The starting design is a nanobody (VHH) that lies across a largely helical face of its target, an orphan protein from Shewanella. All structures and binding effects described here come from computer prediction, not from experiment.

Target sequence, possibly one domain of the protein: MMKNDINTVLIPKLISTAHKLRLGQEADGSSDFGECIVLITTILPELQNTKAMMTLFRHMLATQERHDWLALADCLEYELPLQLQQQATDQI

Starting nanobody: QLQLVESGGGLVQAGGSLRLSCTASGSDFQMGWFRQGPGKEREFVAVIISFLGFTYYVDSVKGRFTISRDNAKNTLYLQMNSLKSEDTAVYYCAAVRISNLLYKYWGKGTRVTVSS

Here is the predicted structure of the unmutated complex.
Amino acid sequence: MMKNDINTVLIPKLISTAHKLRLGQEADGSSDFGECIVLITTILPELQNTKAMMTLFRHMLATQERHDWLALADCLEYELPLQLQQQATDQI
Amino acid sequence: QLQLVESGGGLVQAGGSLRLSCTASGSDFQMGWFRQGPGKEREFVAVIISFLGFTYYVDSVKGRFTISRDNAKNTLYLQMNSLKSEDTAVYYCAAVRISNLLYKYWGKGTRVTVSS
């Protein structure tokens, strides 16, 4: 169930958020990123080997704080989905 | 089942303050504040992640709004200071369960109107 929710709910939301940021839709993208944070933090306690995930999460928060929208979009579209897929594969 | 009850909304002058509350029945979910202004889509406002010691706010409210949680009362708060007319919205408490990310639970909302 968690692996399916990651693939069908979380990852599509991450990608959609990244695309808004790349299009310069900062208000919508920043709001969507807040929703991503809620979802990510909901699953974090359930993950094993979370050290890399926490490092990436802190990096994403730093990019948002300095308004580095393209770096944040790269994290959301590529780096975070990769880590989530690796975590899901290792658990199942 | 999960119940979310918001309170604390009202009419307030620009520059004023309000404190919103949301009481939840149960545990095992993340909670946050969202809002929907007139003619707009619902947007994220704030979340507190207690086990990380972390809060996150949408840029438009940073420095003016403070989210907190009283775990003993299972109550989420939003202290809103220096209110502006663009903060006028229905404010919603939302929750997501750990076991199923597909379902978000929403309260009925509490209306905040900021007048000039």
């Amino acid at each position: 169930m968690m692996k399916n929710d990651i693939n069908t709910v979380l990852i599509p939301k991450l990608i959609s958020t990244a695309h808004k940021l790349r299009l310069g839709q900062e208000a919508d993208g920043s709001s969507d990123f807040g929703e991503c944070i809620v979802l990510i933090t909901t699953i974090l306690p359930e993950l094993q080997n979370t050290k890399a995930m926490m490092t990436l999460f802190r990096h994403m928060l730093a990019t948002q704080e300095r308004h580095d929208w393209l770096a944040l979009a790269d994290c959301l579209e590529y780096e975070l989905p990769l880590q989530l897929q690796q975590q899901a594969t290792d658990q199942i | 089942q999960l119940q979310l009850v918001e309170s604390g909304g009202g009419l307030v002058q620009a520059g004023g303050s309000l404190r919103l509350s949301c009481t939840a029945s149960g545990s095992d979910f993340q909670m946050g504040w969202f809002r929907q202004g007139p003619g707009k889509e619902r947007e994220f406002v704030a979340v507190i992640i207690s086990f990380l010691g972390f809060t996150y706010y949408v840029d438009s409210v940073k420095g003016r709004f403070t989210i907190s949680r009283d775990n003993a009362k299972n109550t989420l708060y939003l202290q809103m200071n220096s209110l502006k007319s663009e903060d006028t919205a229905v404010y919603y408490c939302a929750a997501v369960r750990i076991s199923n990310l597909l379902y978000k639970y929403w309260g009925k909302g509490t209306r905040v109107t900021v007048s000039s």

Residues are numbered sequentially along each chain, not by an antibody scheme, and all edits are to the binder. The binder's Tyr56 rests against target Phe33, Gly34, Ile37 and Gln64 and hydrogen-bonds to that glutamine. Nearby, binder Phe51, Leu52 and Phe54 cover target Pro45, Met54, Phe57 and Leu61. The binder's third hypervariable loop, CDR3, brings Val96, Ile98, Leu101 and Leu102 to a patch that includes target Val9, Leu39 and Thr42. Each candidate is compared with the template, meaning the best design so far.

Q: What happens with Y56P?

A: Predicted binding is far weaker. Tyr56 supplies both a ring against the target's helix and a hydrogen bond to target Gln64, and with proline there the model cannot place the binder confidently. Proline offers neither feature and may also distort the binder's strand.

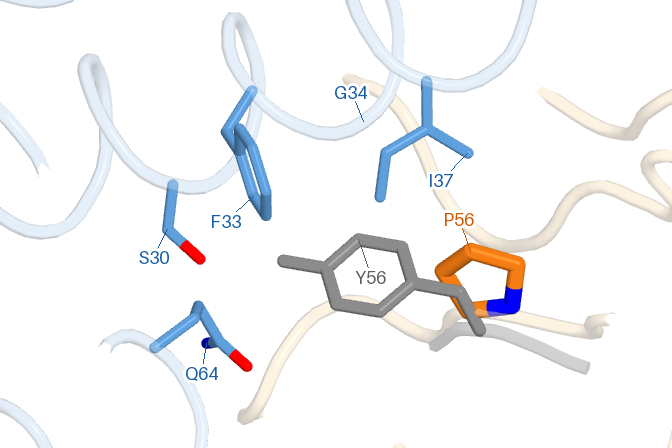
Y56P laid onto the earlier pose near target Phe33, Ile37 and Gln64, with the old side chain gray, the new one orange and target residues blue. In every panel, a dashed line is a polar contact in that particular model; the text follows the consensus of the predictions, so the two can differ.

Q: How does L52H/L102M fare?

A: This candidate is a poorer predicted binder. His52 keeps leucine's contact with target Met54 but loses Phe57, while Met102 meets target Val9 just as leucine does. A polar histidine may suit that greasy patch less well, though the paired edits cannot be judged separately.

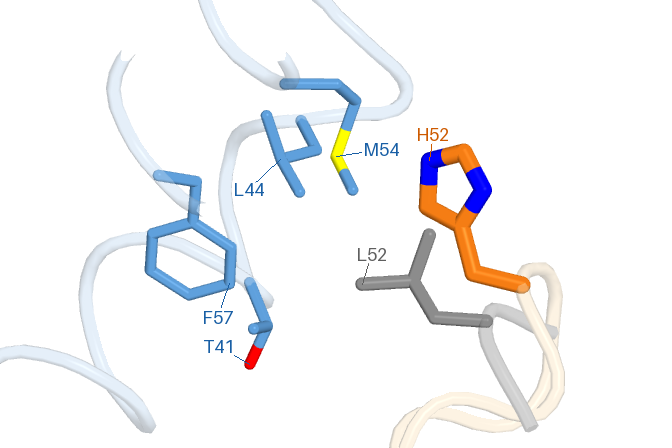
L52H beside target Leu44, Met54 and Phe57.

Q: What does L101S do in CDR3?

A: The edit is predicted to be damaging. Leu101 nestles among target Asp5, Val9, Leu39, Thr42 and Ile43, with a backbone hydrogen bond to Asp5, whereas serine only grazes that aspartate. Binder Ile49 picks up target Ile37, but this apparently cannot make up for vacating a mostly hydrophobic pocket.

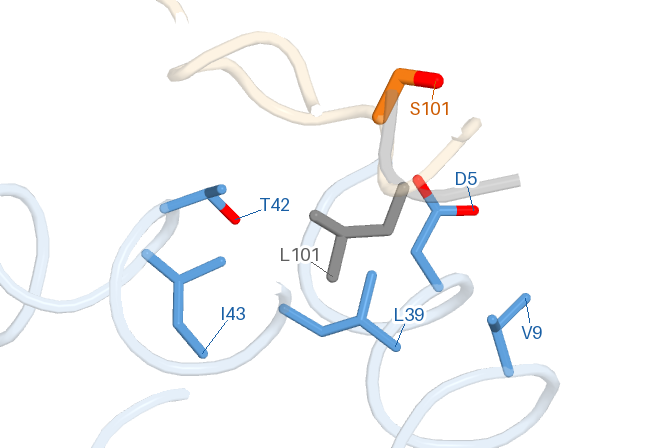
L101S among target Asp5, Val9, Leu39, Thr42 and Ile43.

Q: What about Y56M/L102V?

A: The candidate is less likely to bind, by the model. No reliable placement emerges, so there are no new contacts to compare with those of Tyr56 around target Ile37 or Leu102 at target Val9. Losing the tyrosine is a plausible cause, but the shorter valine could contribute.

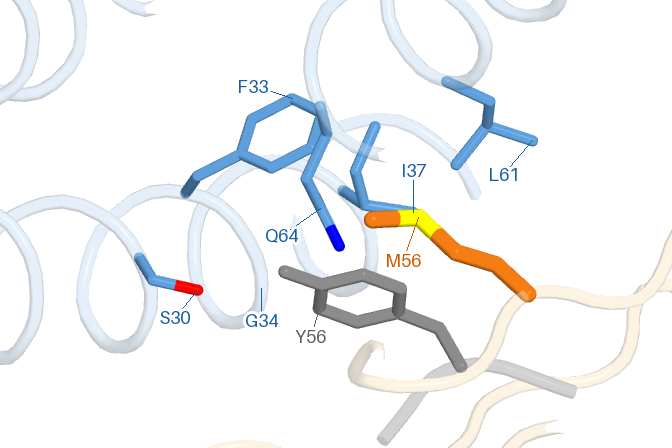
Y56M with target Phe33, Gly34, Ile37 and Gln64.

Q: What follows from S99G, which removes a side chain?

A: Predicted binding is stronger, and this candidate becomes the template. Ser99 merely brushes target Asp5, while Gly99 forms a backbone-to-backbone hydrogen bond with target Thr42. Glycine permits backbone angles that other residues resist, which may let the loop settle against the helix. Elsewhere, binder Val58 and Asp59 gain contact with target Ser30, although hydrogen bonds to target His67 and Asp5 are lost.

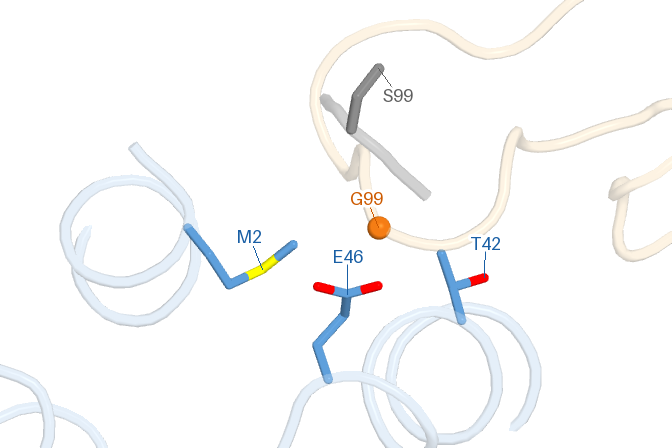
S99G near target Met2, Thr42 and Glu46.

Q: How does G99N compare with this template?

A: It is a poorer predicted binder. Asn99 retains the backbone bond to target Thr42 and adds contact with Met2 and Glu46. However, binder Tyr56 loses the hydrogen bonds it makes to target Ser30 in the template, suggesting that a side chain here shifts how the whole nanobody sits.

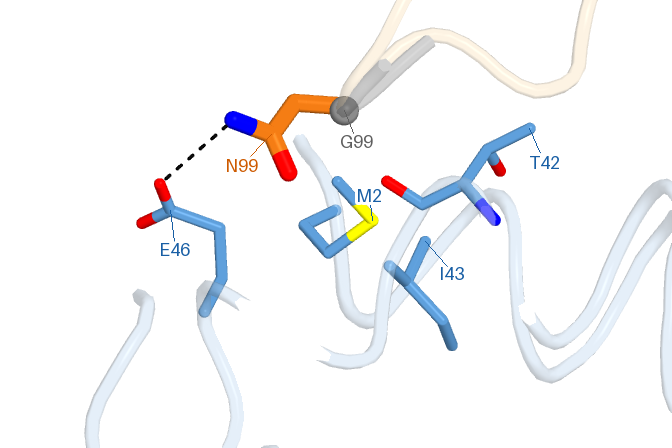
G99N with target Met2, Thr42, Ile43 and Glu46.

Q: What is the effect of Y56L?

A: The candidate is much less likely to bind, by the model, and has no dependable docked position. Leucine is hydrophobic, but it cannot reproduce tyrosine's hydrogen bonds to target Ser30 or its flat face against Phe33, Gly34 and Ile37. Greasiness alone seems insufficient here.

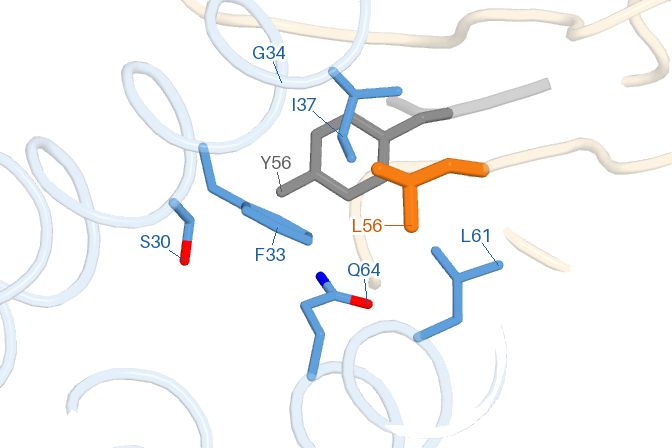
Y56L beside target Ser30, Phe33, Ile37 and Gln64.

Q: Where does G99V leave the design?

A: Predicted binding is weaker. The backbone bond to target Thr42 disappears, and Val99 hardly reaches target Asp5, although binder Ile98 gains contact with target Thr42 and Glu46. Valine branches close to the backbone and probably restricts a loop shape that glycine allows.

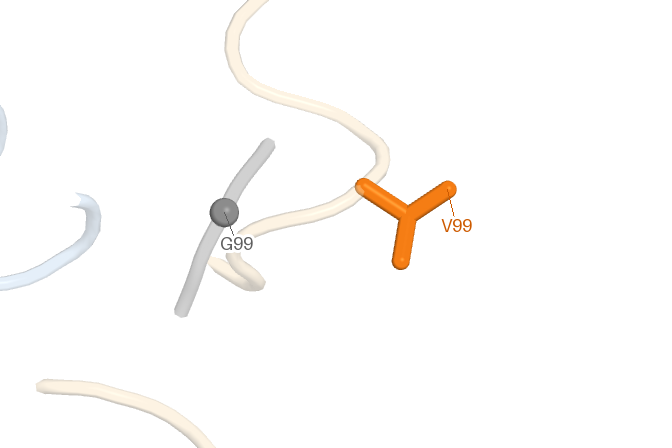
G99V with the old binder laid onto the new pose and no target residue near enough to draw.

Q: What does the pair F54Y/G99Y do?

A: It is predicted to be severely damaging. Tyr54 keeps phenylalanine's contact with target Leu61 but loses Ile37. Tyr99 touches and hydrogen-bonds to target Glu46, giving up the backbone bond to Thr42. Either edit could be responsible, and the new hydrogen bond evidently does not offset the losses.

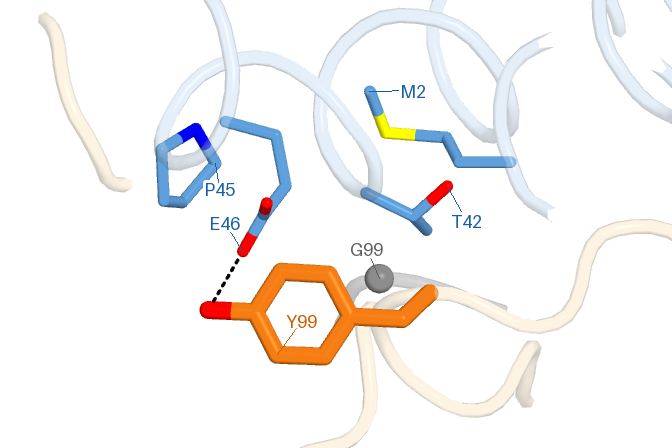
G99Y near target Met2, Thr42, Pro45 and Glu46.

Q: And G99R, which introduces a positive charge?

A: This candidate is less likely to bind, by the model. Like asparagine, arginine keeps the backbone bond to target Thr42 and lies against Met2 and Glu46, with no salt bridge appearing. Binder Tyr56 and Val58 lose contacts at target Ser30, so the cost may again fall elsewhere in the interface.

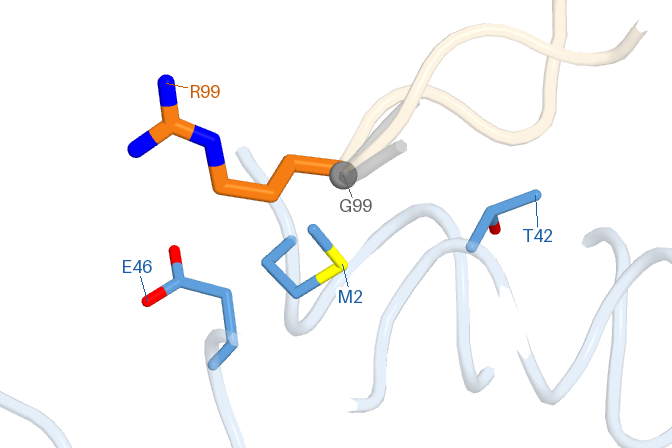
G99R alongside target Met2, Thr42 and Glu46.

Q: How does the design respond to Y56K?

A: Predicted binding is much weaker, and the model finds no convincing arrangement of the complex. Tyrosine's ring covers target Phe33, Gly34 and Ile37 while its hydroxyl can reach Ser30. A flexible, charged lysine is probably a poor match for that largely nonpolar surface.

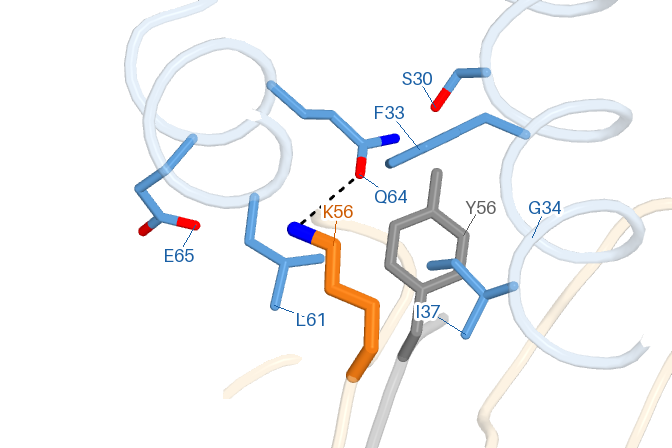
Y56K with target Ser30, Phe33, Ile37, Gln64 and Glu65.

Q: What comes of L52F?

A: The result is a poorer predicted binder. Phe52 keeps target Met54 and Phe57 and also reaches Leu44 and Met53. Meanwhile, binder Ile49 loses target Thr41, binder Phe54 loses target Ile37, and binder Tyr56 loses a hydrogen bond to target Ser30. Other contacts form, but the larger ring may unsettle its neighbours.

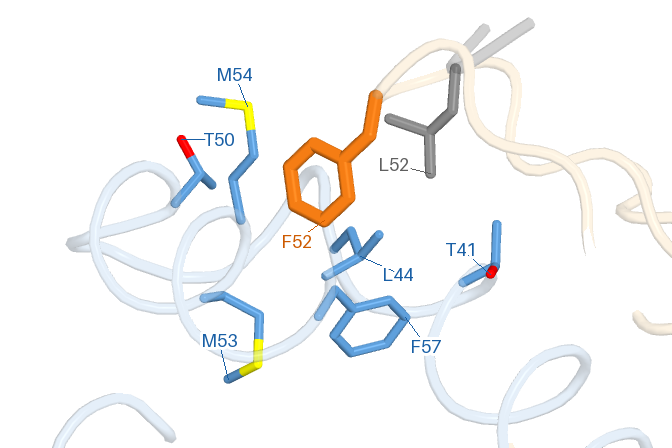
L52F among target Leu44, Met53, Met54 and Phe57.

Q: What changes with F51S/V96I?

A: The pair is predicted to be tolerated, with binding about the same, and the template stays. Ser51 gives up phenylalanine's contact with target Pro45, while Ile96 meets target Thr42 as valine does. The Pro45 contact may matter little, or its loss may be offset by the isoleucine or by a regained hydrogen bond from binder Asp59 to target His67.

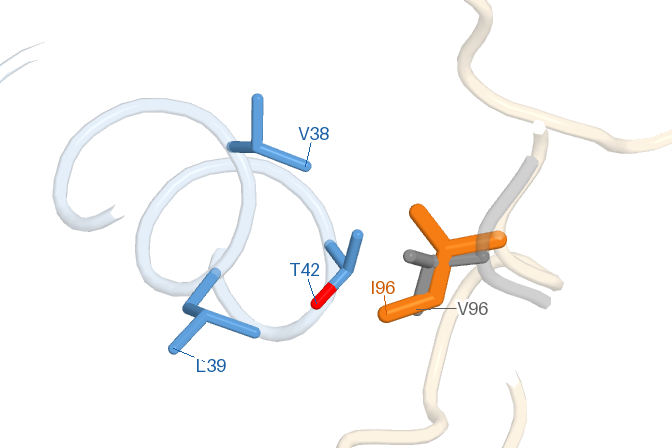
V96I beside target Val38, Leu39 and Thr42.

Q: What does G99Y do on its own?

A: It makes a far poorer predicted binder. Tyr99 loses glycine's backbone bond to target Thr42 and only skims Asp5, and binder Val58 and Asp59 let go of target Ser30. This edit is therefore enough for a large predicted loss without F54Y, perhaps because the loop cannot seat so bulky a residue.

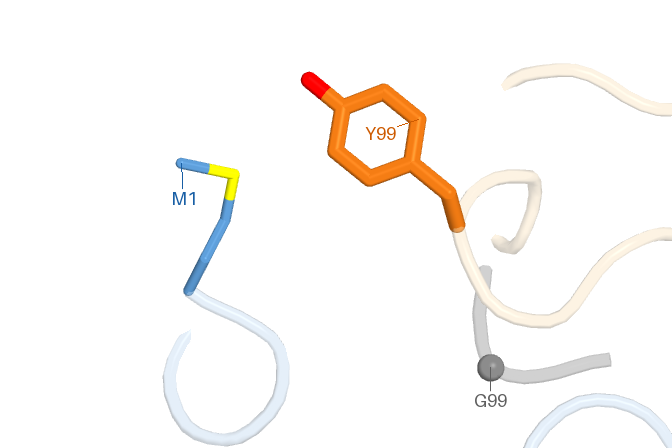
G99Y near target Met1, with the old binder laid onto the new pose.

Q: How does F51Y/I98Y fare?

A: The pair is predicted to be advantageous, and both edits join S99G in the template. Tyr51 preserves the ring contact with target Pro45 and adds a hydrogen bond to the backbone of target Thr41, something phenylalanine's side chain cannot do. Tyr98 leans on target Thr42, where Ile98 touches target Pro45. The new bond is an appealing explanation, but neither edit is tested alone.

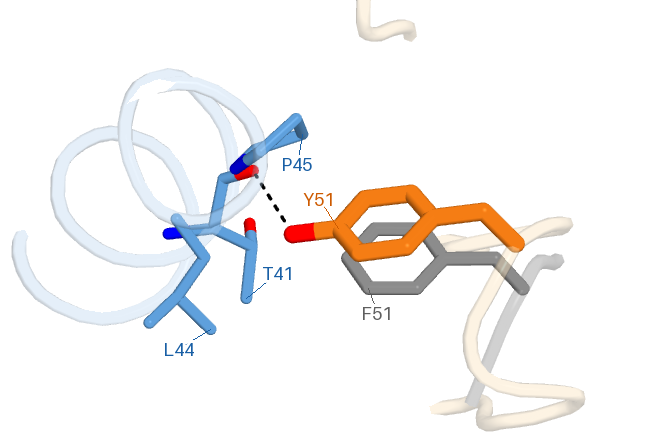
F51Y with target Thr41, Leu44 and Pro45.

Q: What happens with L52Y?

A: Predicted binding is weaker. Tyr52 adds target Leu44 to leucine's contact with Met54, but neighbouring binder Tyr51 loses its hold on target Thr41 and Pro45. Binder Tyr56 also loses the template's hydrogen bond to target Gln64. As with phenylalanine, a ring here seems to gain contact at its neighbours' expense.

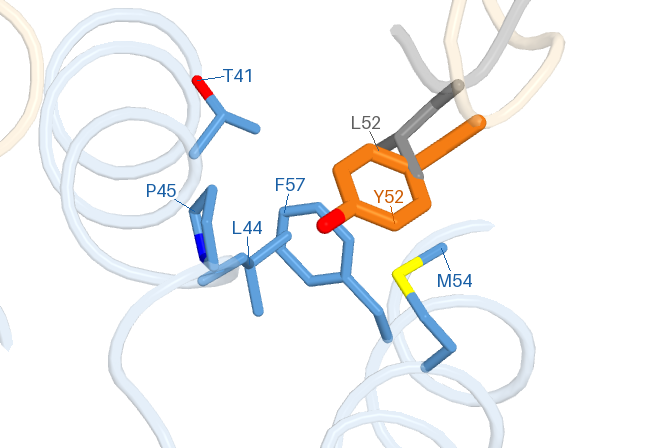
L52Y near target Thr41, Leu44, Pro45 and Met54.

Q: What is the effect of Y56M alone on this template?

A: The candidate is far less likely to bind, by the model. Met56 touches target Phe33, Ile37 and Leu61, but lacks tyrosine's contact with Gly34 and hydrogen bond to Gln64. Binder Asp59 loses its bond to that glutamine too. Methionine appears to replace some of the nonpolar contact and none of the polar anchoring.

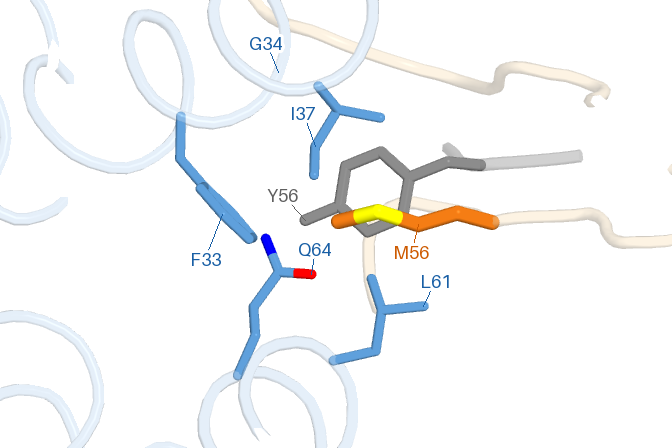
Y56M among target Phe33, Gly34, Ile37, Leu61 and Gln64.

Q: What does Y103F, which removes a hydroxyl, do?

A: It gives a better predicted binder and is carried into the template. Tyr103 has no lasting contact with the target, whereas Phe103 lies against target Glu35, Val38 and Leu39. Without a hydroxyl to bury, the ring may settle more easily on this mostly nonpolar stretch. Binder Val96 and Leu101 also gain target Leu39 and Leu10, respectively, although binder Tyr56 loses its bond to target Gln64 and binder Leu102 leaves target Asp5.

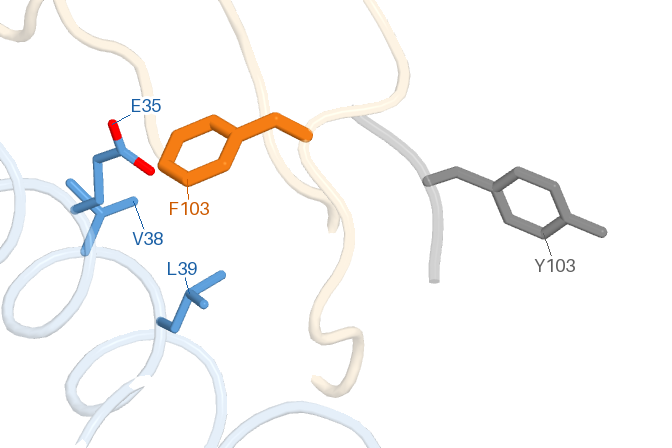
Y103F beside target Glu35, Val38 and Leu39, with the old binder laid onto the new pose.

The best design in the series carries F51Y/I98Y/S99G/Y103F. It is a far better predicted binder than the start, and its interface is modelled with confidence.

Final nanobody: QLQLVESGGGLVQAGGSLRLSCTASGSDFQMGWFRQGPGKEREFVAVIISYLGFTYYVDSVKGRFTISRDNAKNTLYLQMNSLKSEDTAVYYCAAVRYGNLLFKYWGKGTRVTVSS

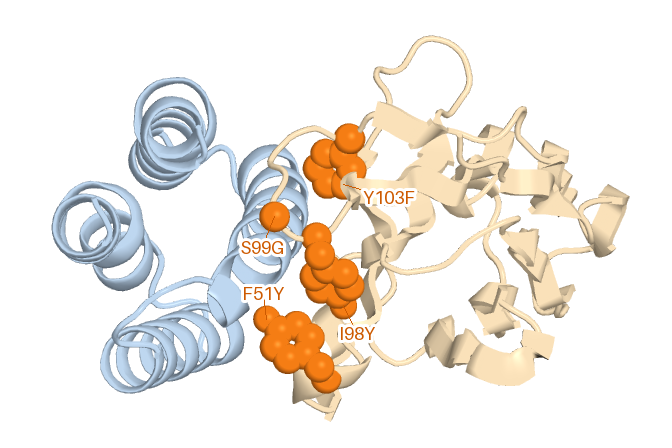
The whole final complex, with the target pale blue, the binder pale orange and side chains that differ from the start as orange spheres.

Against this target, the predictions favor a binder anchored by Tyr56 and a hydrophobic CDR3. In the final design, Tyr56 sets its ring against target Phe33, Gly34, Ile37 and Gln64 and hydrogen-bonds to Ser30. Proline, leucine, lysine and methionine all weaken predicted binding in its place. In CDR3, the model prefers leucine to serine at 101, beside target Leu39 and Ile43, and phenylalanine to tyrosine at 103, over target Val38 and Leu39. At binder position 99, whose backbone bonds to target Thr42, glycine outranks every side chain tried.

Around these anchors, the predictions favor tyrosines at binder positions 51 and 98, supported only as a pair, and leucine at 52 against target Met54. They argue against rings at 52, side chains at 99 and any of the tested replacements for Tyr56. They also caution against adding bulk merely to touch more of the target, since a larger side chain can gain contacts of its own while predicted binding falls.